User: The target is an SH3 domain-containing protein from a Planctomycetaceae bacterium.

Target sequence: MNIESARATCWYLALTIAVWFLADSVVEAQLVGSTAKLAKTVLLRVENDVVGQLDADTVVTIARVQGNWLWVQNAEGKAGWVQLADIKLPDATTNAPPAVSQVSQQNGYLIGWMGSVHATTLHEHIRLLSDLQKAQPREVESVIQRARLVSLQTKQLRELLESSSESSDRSIAEAKNLQELVAILRLVEAESETLQTMVLFPSSESRSKFEDAMRKTSDQLQRLARQGRAAQPEGTSD

Starting nanobody: DVQLVESGGGLVQPGGSLRLSCAASESIAGILKLAWYRQGPGEQRELVAVIFKGLTTGYADSVKGRFTISRDNAKNMVYLLMSNLRPEDTAVYYCNRNPNAPWGQGTQVTVSS

Predicted starting complex, target first:
């Protein structure tokens, strides 16, 4: 292996490690410290050895995430590694969104700005999952589960913003801005759906549909950012 | 948990058509992904088709162009329209949200001359 080939290999490994670290951070933020039920009876592992078994629907506490592996412990102190695919995903995140009445009373500009930052973050998370899949094409189930977590967060945010946009406390301009964010979040949902389809049924067609979904979302986020700059009050320094 | 009950299977000749139905006990409007699976004799269960809340669909290569998945949120139904059926499509067909959710009894499809 020559020096140029060794440097290219090192860059590839560094990018792969960085992508996995970022993906682990999102899973860790959602799962560590929480409890979850096992989706099926699983074997507990330490290193490569099976050290025990936990039955389906056993409640476990998630203490650590390492790639697709979760270090879990039940109430009796049985602990070991299980796969991310072996837990039941919650119907909602571990953090409930604020009550609709509380959100509708908040400043509409602040809600819109925070919503746009969050929508951009979710969009970028889908891009990172796509990059992870390209780097590690055999990690189908992990990518599917992570994309589903993005879909759940996106759905919760979209429903919250849609309810806020319909509040009688919103001006016409505020409601329009929130409705544009709702539309963008539907595009993020499509990104997640087309990513999952591409991973489950890889083809040039499914890849093209995913790339089109990513481009549509990127275009709309860019348009929203330009509209926000144009709508700022005169006399502000920006 | 949402319960899903499959129906519409039966015996059909090669080249024939059949429409499977999946009735949900609760609203499916909020369910992010619904899918059809099948399990042939002595085989592992395989994913056949998916449909998402946003109506994005995907199909296994073995059925692409012949099968169509759809969902009707108003009727709480998921459908699989199967056309140009082949003997290798013989299987028990299942509707589910994901592999970790409880499985129904399925509906038998048999394609023979």

Reply: All structures and binding outcomes here are predictions from a modelled interface, with nothing measured.

User: Numbering each chain sequentially, what does Val50Trp + Phe52Lys do to the nanobody?

Reply: Both sit in CDR2, where Val50 rests against the target's Phe201 and Phe52 against its Glu193 and Gln196. Predicted affinity falls sharply, and the model finds no reliable pose. Tryptophan may be too bulky, or lysine a poor substitute for a flat ring, but the effects cannot be separated. The parent sequence stays unchanged.

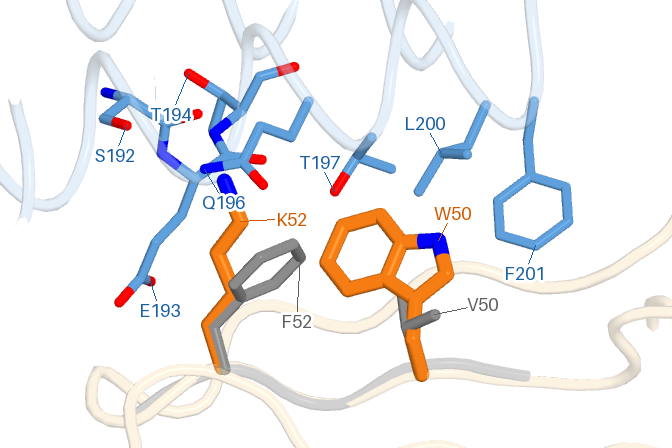
Val50Trp + Phe52Lys laid onto the earlier pose near Glu193, Gln196 and Phe201, with old side chains gray, new ones orange and target residues blue. The close-ups each come from a single predicted structure, whose polar contacts are dashed; the text follows the consensus of the predictions, so the two can differ.

User: What about Tyr59Val?

Reply: Tyr59, in CDR2, only grazes the target's Phe201. Predicted binding is essentially unchanged. The pose shifts, but valine grazes the same residue, so the tyrosine ring probably contributes little. The swap is not kept.

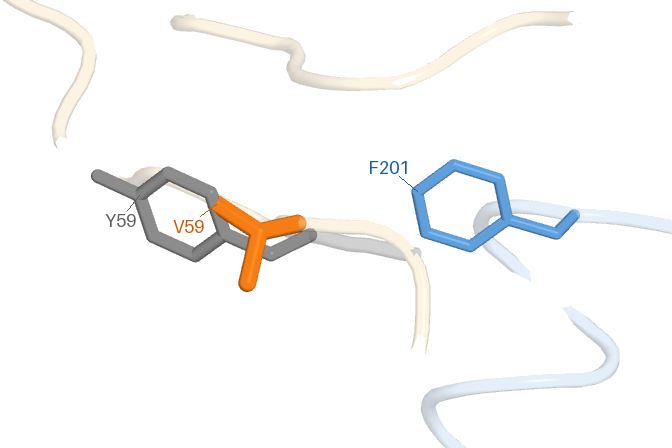
Tyr59Val beside the target's Phe201, with the old binder laid onto the new pose.

User: And Gly30Lys + Phe52His?

Reply: Gly30, in CDR1, has no lasting target contact, while Phe52 lies against the target's Glu193 and Gln196. By the model, this design is far less likely to bind, and it is discarded. No dependable pose emerges. Both designs that put a more polar residue at 52 fare badly, suggesting that the phenyl ring matters, though each includes a second swap.

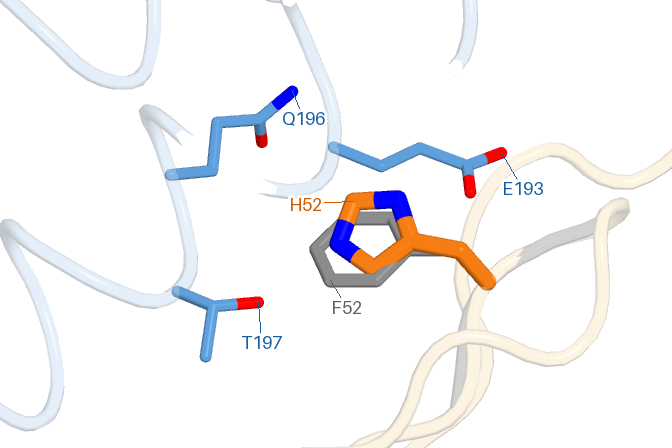
Phe52His laid onto the earlier pose, near the target's Glu193, Gln196 and Thr197.

User: How does Leu32Trp fare?

Reply: Leu32, in CDR1, leans on the target's Leu152. The modelled interface improves, making this the new parent sequence. Trp32 lies against the target's Arg148, where a broad ring plausibly suits the arginine's long chain and flat, charged tip. Elsewhere, the binder's Val50 gains contact with the target's Leu200, and its Thr56 adds a backbone hydrogen bond to Glu193.

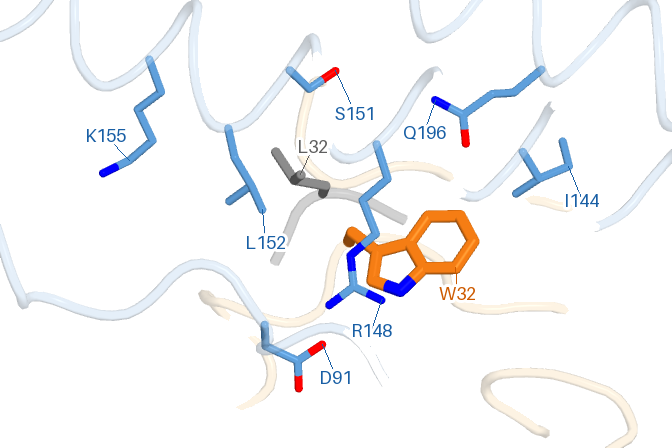
Leu32Trp among the target's Ile144, Arg148, Leu152 and Gln196.

User: What happens with Leu55Met?

Reply: This CDR2 leucine just brushes the target's Glu193. The swap is predicted to be harmless but no help, and is left out. Methionine makes the same faint contact, probably too peripheral for one flexible nonpolar chain or another to matter.

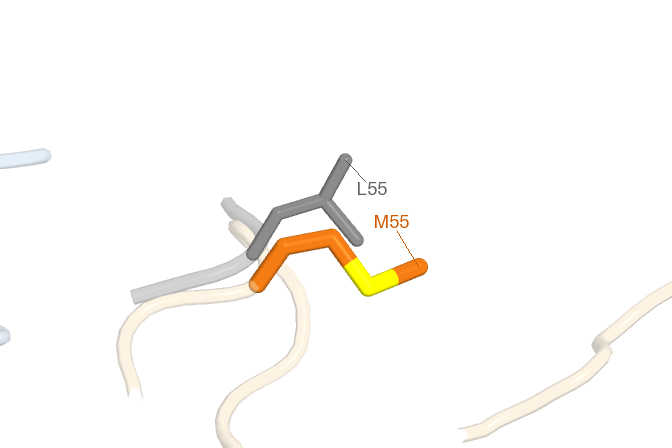
Leu55Met, with no target residue close enough to be drawn.

User: And Lys53Glu?

Reply: Lys53, in CDR2, sits near the target's Lys155, putting two positive charges together. Predicted affinity rises. Glu53 forms a salt bridge with Lys155, so the likely reason is that attraction replaces repulsion. It joins Trp32 in the parent sequence.

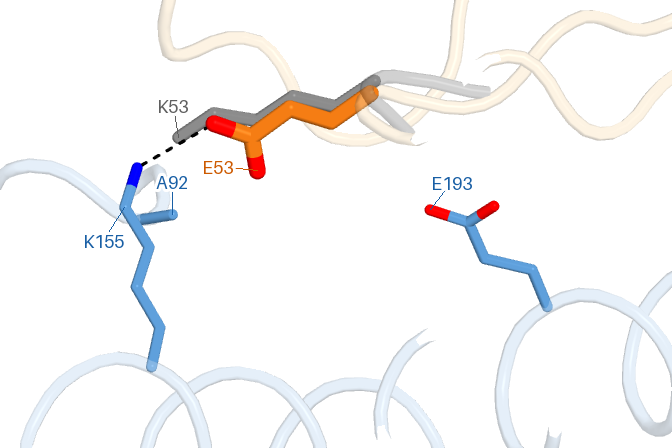
Lys53Glu with the target's Ala92, Lys155 and Glu193.

User: What does Pro99Arg do?

Reply: Pro99, in CDR3, makes no consistent contact with the target. Predicted binding stays about level. Arginine finds no steady partner either, which may explain the lack of effect, and the parent sequence keeps proline.

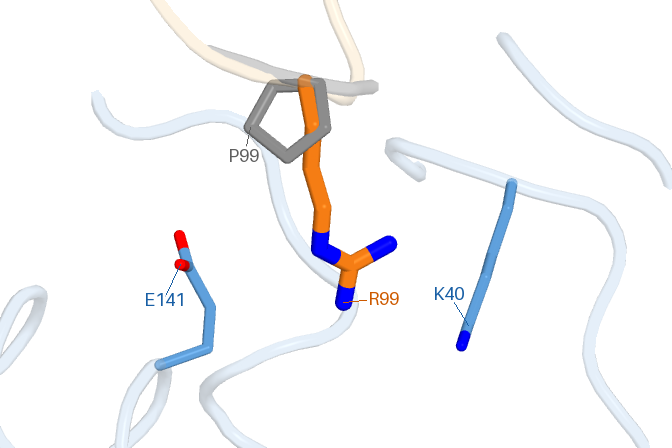
Pro99Arg near the target's Lys40 and Glu141.

User: How about Trp32Arg?

Reply: In the parent sequence, Trp32 nestles against the target's Ile144, Arg148 and Gln196. The modelled interface deteriorates severely, so tryptophan stays. Arg32 instead rests on the target's Leu152, close to the like charge of Lys155, and the binder's Thr56 loses its backbone hydrogen bond to Glu193. Giving up the ring's packing and bringing positive charge to a basic patch probably both hurt.

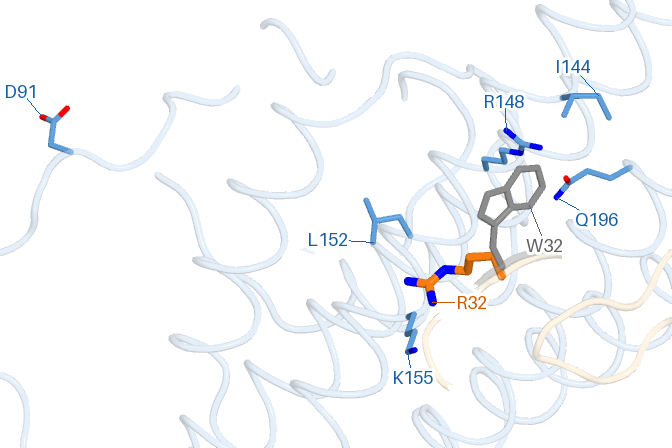
Trp32Arg among the target's Ile144, Arg148, Leu152 and Lys155.

User: What comes of Gly30Asn + Lys33Met + Pro99Arg + Ala101Gly?

Reply: In CDR1, Gly30 now skims the target's Asp91 and Lys33 skims its Leu200. In CDR3, Pro99 and Ala101 have no stable contacts. This design is more likely to bind, by the model, and all four swaps enter the parent sequence.

Asn30 hydrogen-bonds to the target's Lys155, while Arg99 forms a salt bridge with Glu141 and lies against Ile144. Met33 still only skims Leu200, and Gly101 has no steady partner. The binder's Asp1 also gains a salt bridge to the target's Lys37. The new polar pairings may help, but no swap can take the credit. Since Pro99Arg alone makes no difference, its contacts seem to depend on the accompanying changes.

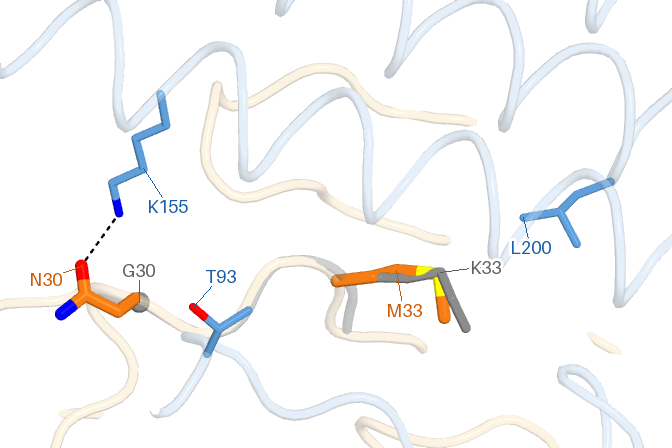
Gly30Asn + Lys33Met with the target's Thr93, Lys155 and Leu200.

User: And Gly58Met?

Reply: Gly58, in CDR2, lightly touches the target's Thr197 and Phe201. The swap is predicted to be very harmful and is dropped. Methionine presses against the target's Gln196, Thr197 and Leu200, and the pose moves. The binder's Trp32 trades Arg148 for Glu141 and Gln145, and its Phe52 picks up Ile144. Its Val50 leaves Phe201, and the bridge from Asp1 to Lys37 disappears. There seems to be too little room for a long side chain, so the new contacts come at the expense of better ones.

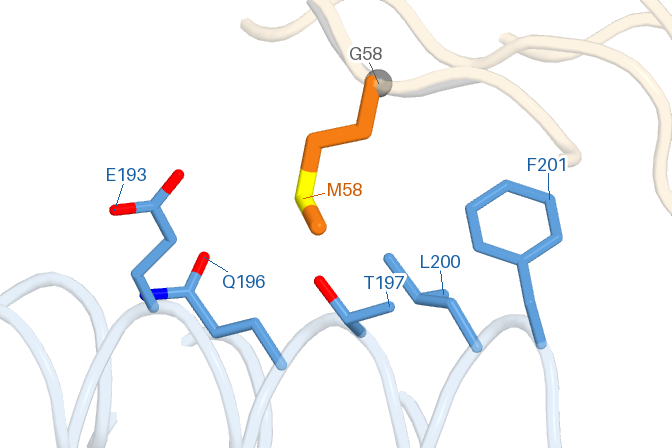
Gly58Met near the target's Gln196, Thr197, Leu200 and Phe201, with the old binder laid onto the new pose.

User: What does Asn30Ser change?

Reply: Asn30, in CDR1, has a hydrogen bond to the target's Lys155. Predicted affinity holds roughly steady. Serine loses that bond and merely brushes the target's Asp91 and Ala92, which suggests the bond is dispensable. The parent sequence retains asparagine.

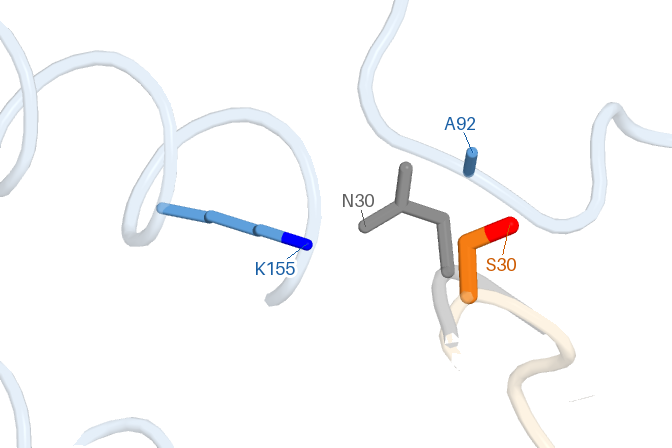
Asn30Ser beside the target's Ala92 and Lys155.

User: And Thr57Glu?

Reply: Thr57, in CDR2, makes glancing contact with the target's Thr197. The modelled interface is no better or worse, and the swap is not adopted. Glutamate's contact is equally slight. Elsewhere, the binder's Glu53 meets the target's Ala92 but nears the like-charged Glu193, its Arg99 reaches Leu200, and its Asp1 loses Lys37. These changes may cancel out or simply matter little.

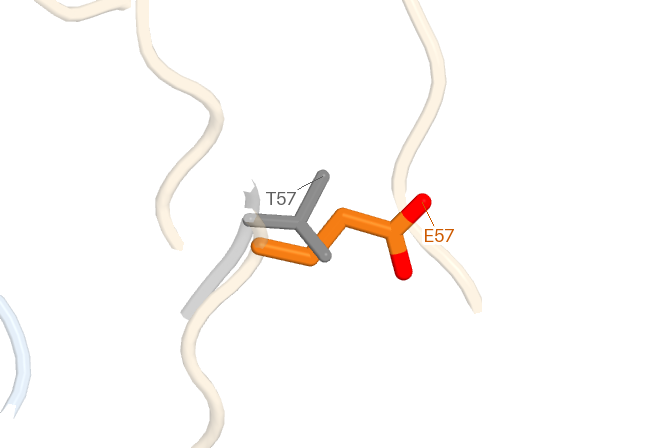
Thr57Glu, with no target residue near enough to be shown.

User: How does Asn100Ser do?

Reply: Asn100, in CDR3, grazes the target's Ala39, Ala85 and Glu141. The swap is predicted to be neutral and is not carried forward. The shorter serine grazes only Ala39, so the other light contacts probably add little.

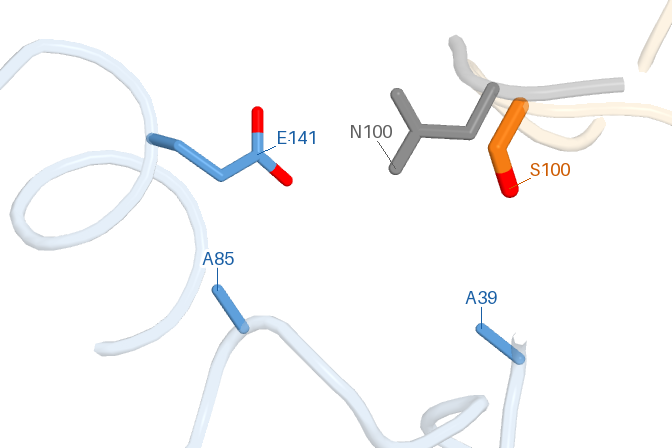
Asn100Ser with the target's Ala39, Ala85 and Glu141.

User: What about Ile31Asn + Glu53Leu + Tyr59Gln + Asn98Met?

Reply: Ile31, in CDR1, rests on the target's Asp91. In CDR2, Glu53 bridges to Lys155 and Tyr59 brushes Phe201, while Asn98 in CDR3 has no lasting contact. Predicted binding is reduced, so the parent sequence stands. Asn31 loses Asp91, and Leu53 touches Lys155 but cannot pair with its charge. Gln59 still brushes Phe201, and Met98 finds no partner. The missing salt bridge is a plausible cause, given the predicted gain from Lys53Glu, but this design does not isolate it.

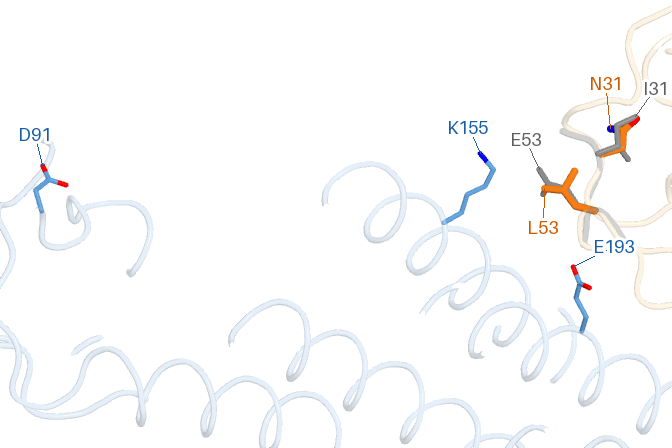
Ile31Asn + Glu53Leu near the target's Asp91, Lys155 and Glu193.

User: And Ile31Ser + Leu55Phe?

Reply: Ile31 lies against the target's Asp91, and Leu55 is just within reach of its Glu193. Predicted binding is improved, and both swaps are kept. Ser31 has no steady contact, Phe55 only grazes Glu193, and the binder's Asp1 comes near the like charge of the target's Asp57. These contacts do not explain the gain, and neither swap can be singled out. Evidently the design can do without Ile31's contact with Asp91.

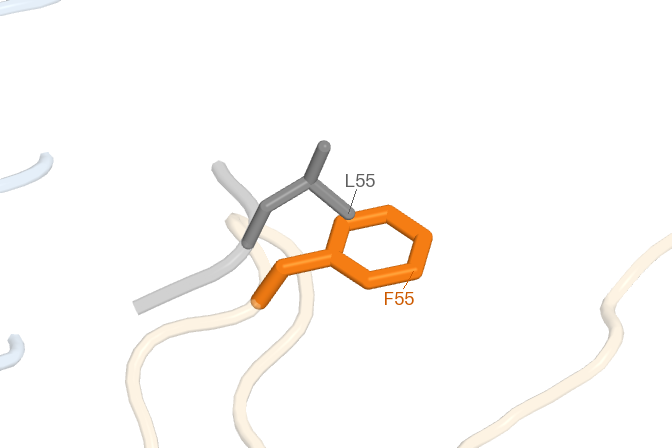
Leu55Phe, with no target residue close enough to appear.

User: Which design is best overall?

Reply: That last one, which the model finds far more likely to bind than the starting nanobody, with a confidently predicted interface. It carries Gly30Asn + Ile31Ser + Leu32Trp + Lys33Met + Lys53Glu + Leu55Phe + Pro99Arg + Ala101Gly.

Final sequence: DVQLVESGGGLVQPGGSLRLSCAASESIANSWMLAWYRQGPGEQRELVAVIFEGFTTGYADSVKGRFTISRDNAKNMVYLLMSNLRPEDTAVYYCNRNRNGPWGQGTQVTVSS

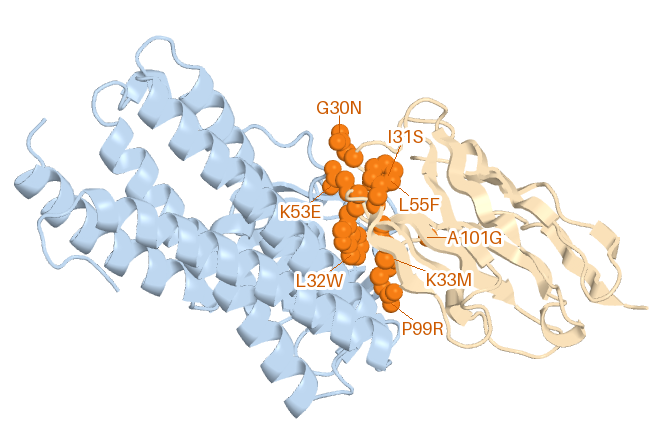
The whole final complex, target pale blue and binder pale orange, with side chains that differ from the start as orange spheres.

User: So what does this target want from a binder?

Reply: The predictions favor a broad aromatic side chain at binder position 32, against the target's Ile144 and Arg148, and an acidic one at 53, opposite Lys155. Each is supported by a single swap.

They also favor preserving the contacts along the target's helix from Glu193 to Glu205, though most are not tested individually. The binder's nonpolar Leu47, Val50 and Ala60 cover Phe201, with Leu47 also on Leu200. Phe52 lies on Glu193 and Gln196, the Gly54 backbone and Thr56 hydrogen-bond to Glu193, and Lys64 pairs with Glu205. In CDR3, Arg97 and Arg99 pair with the target's Asp91 and Glu141, although arginine at 99 brings no predicted gain by itself. Binder positions 30, 55, 57, 59 and 100 each tolerate a substitution.

The predictions weigh against positive charge at 32 or 53, near the target's basic patch, and against a long side chain at 58, where glycine seems to allow a close fit. Less certainly, they also argue against bulk at 50 or a polar replacement for Phe52.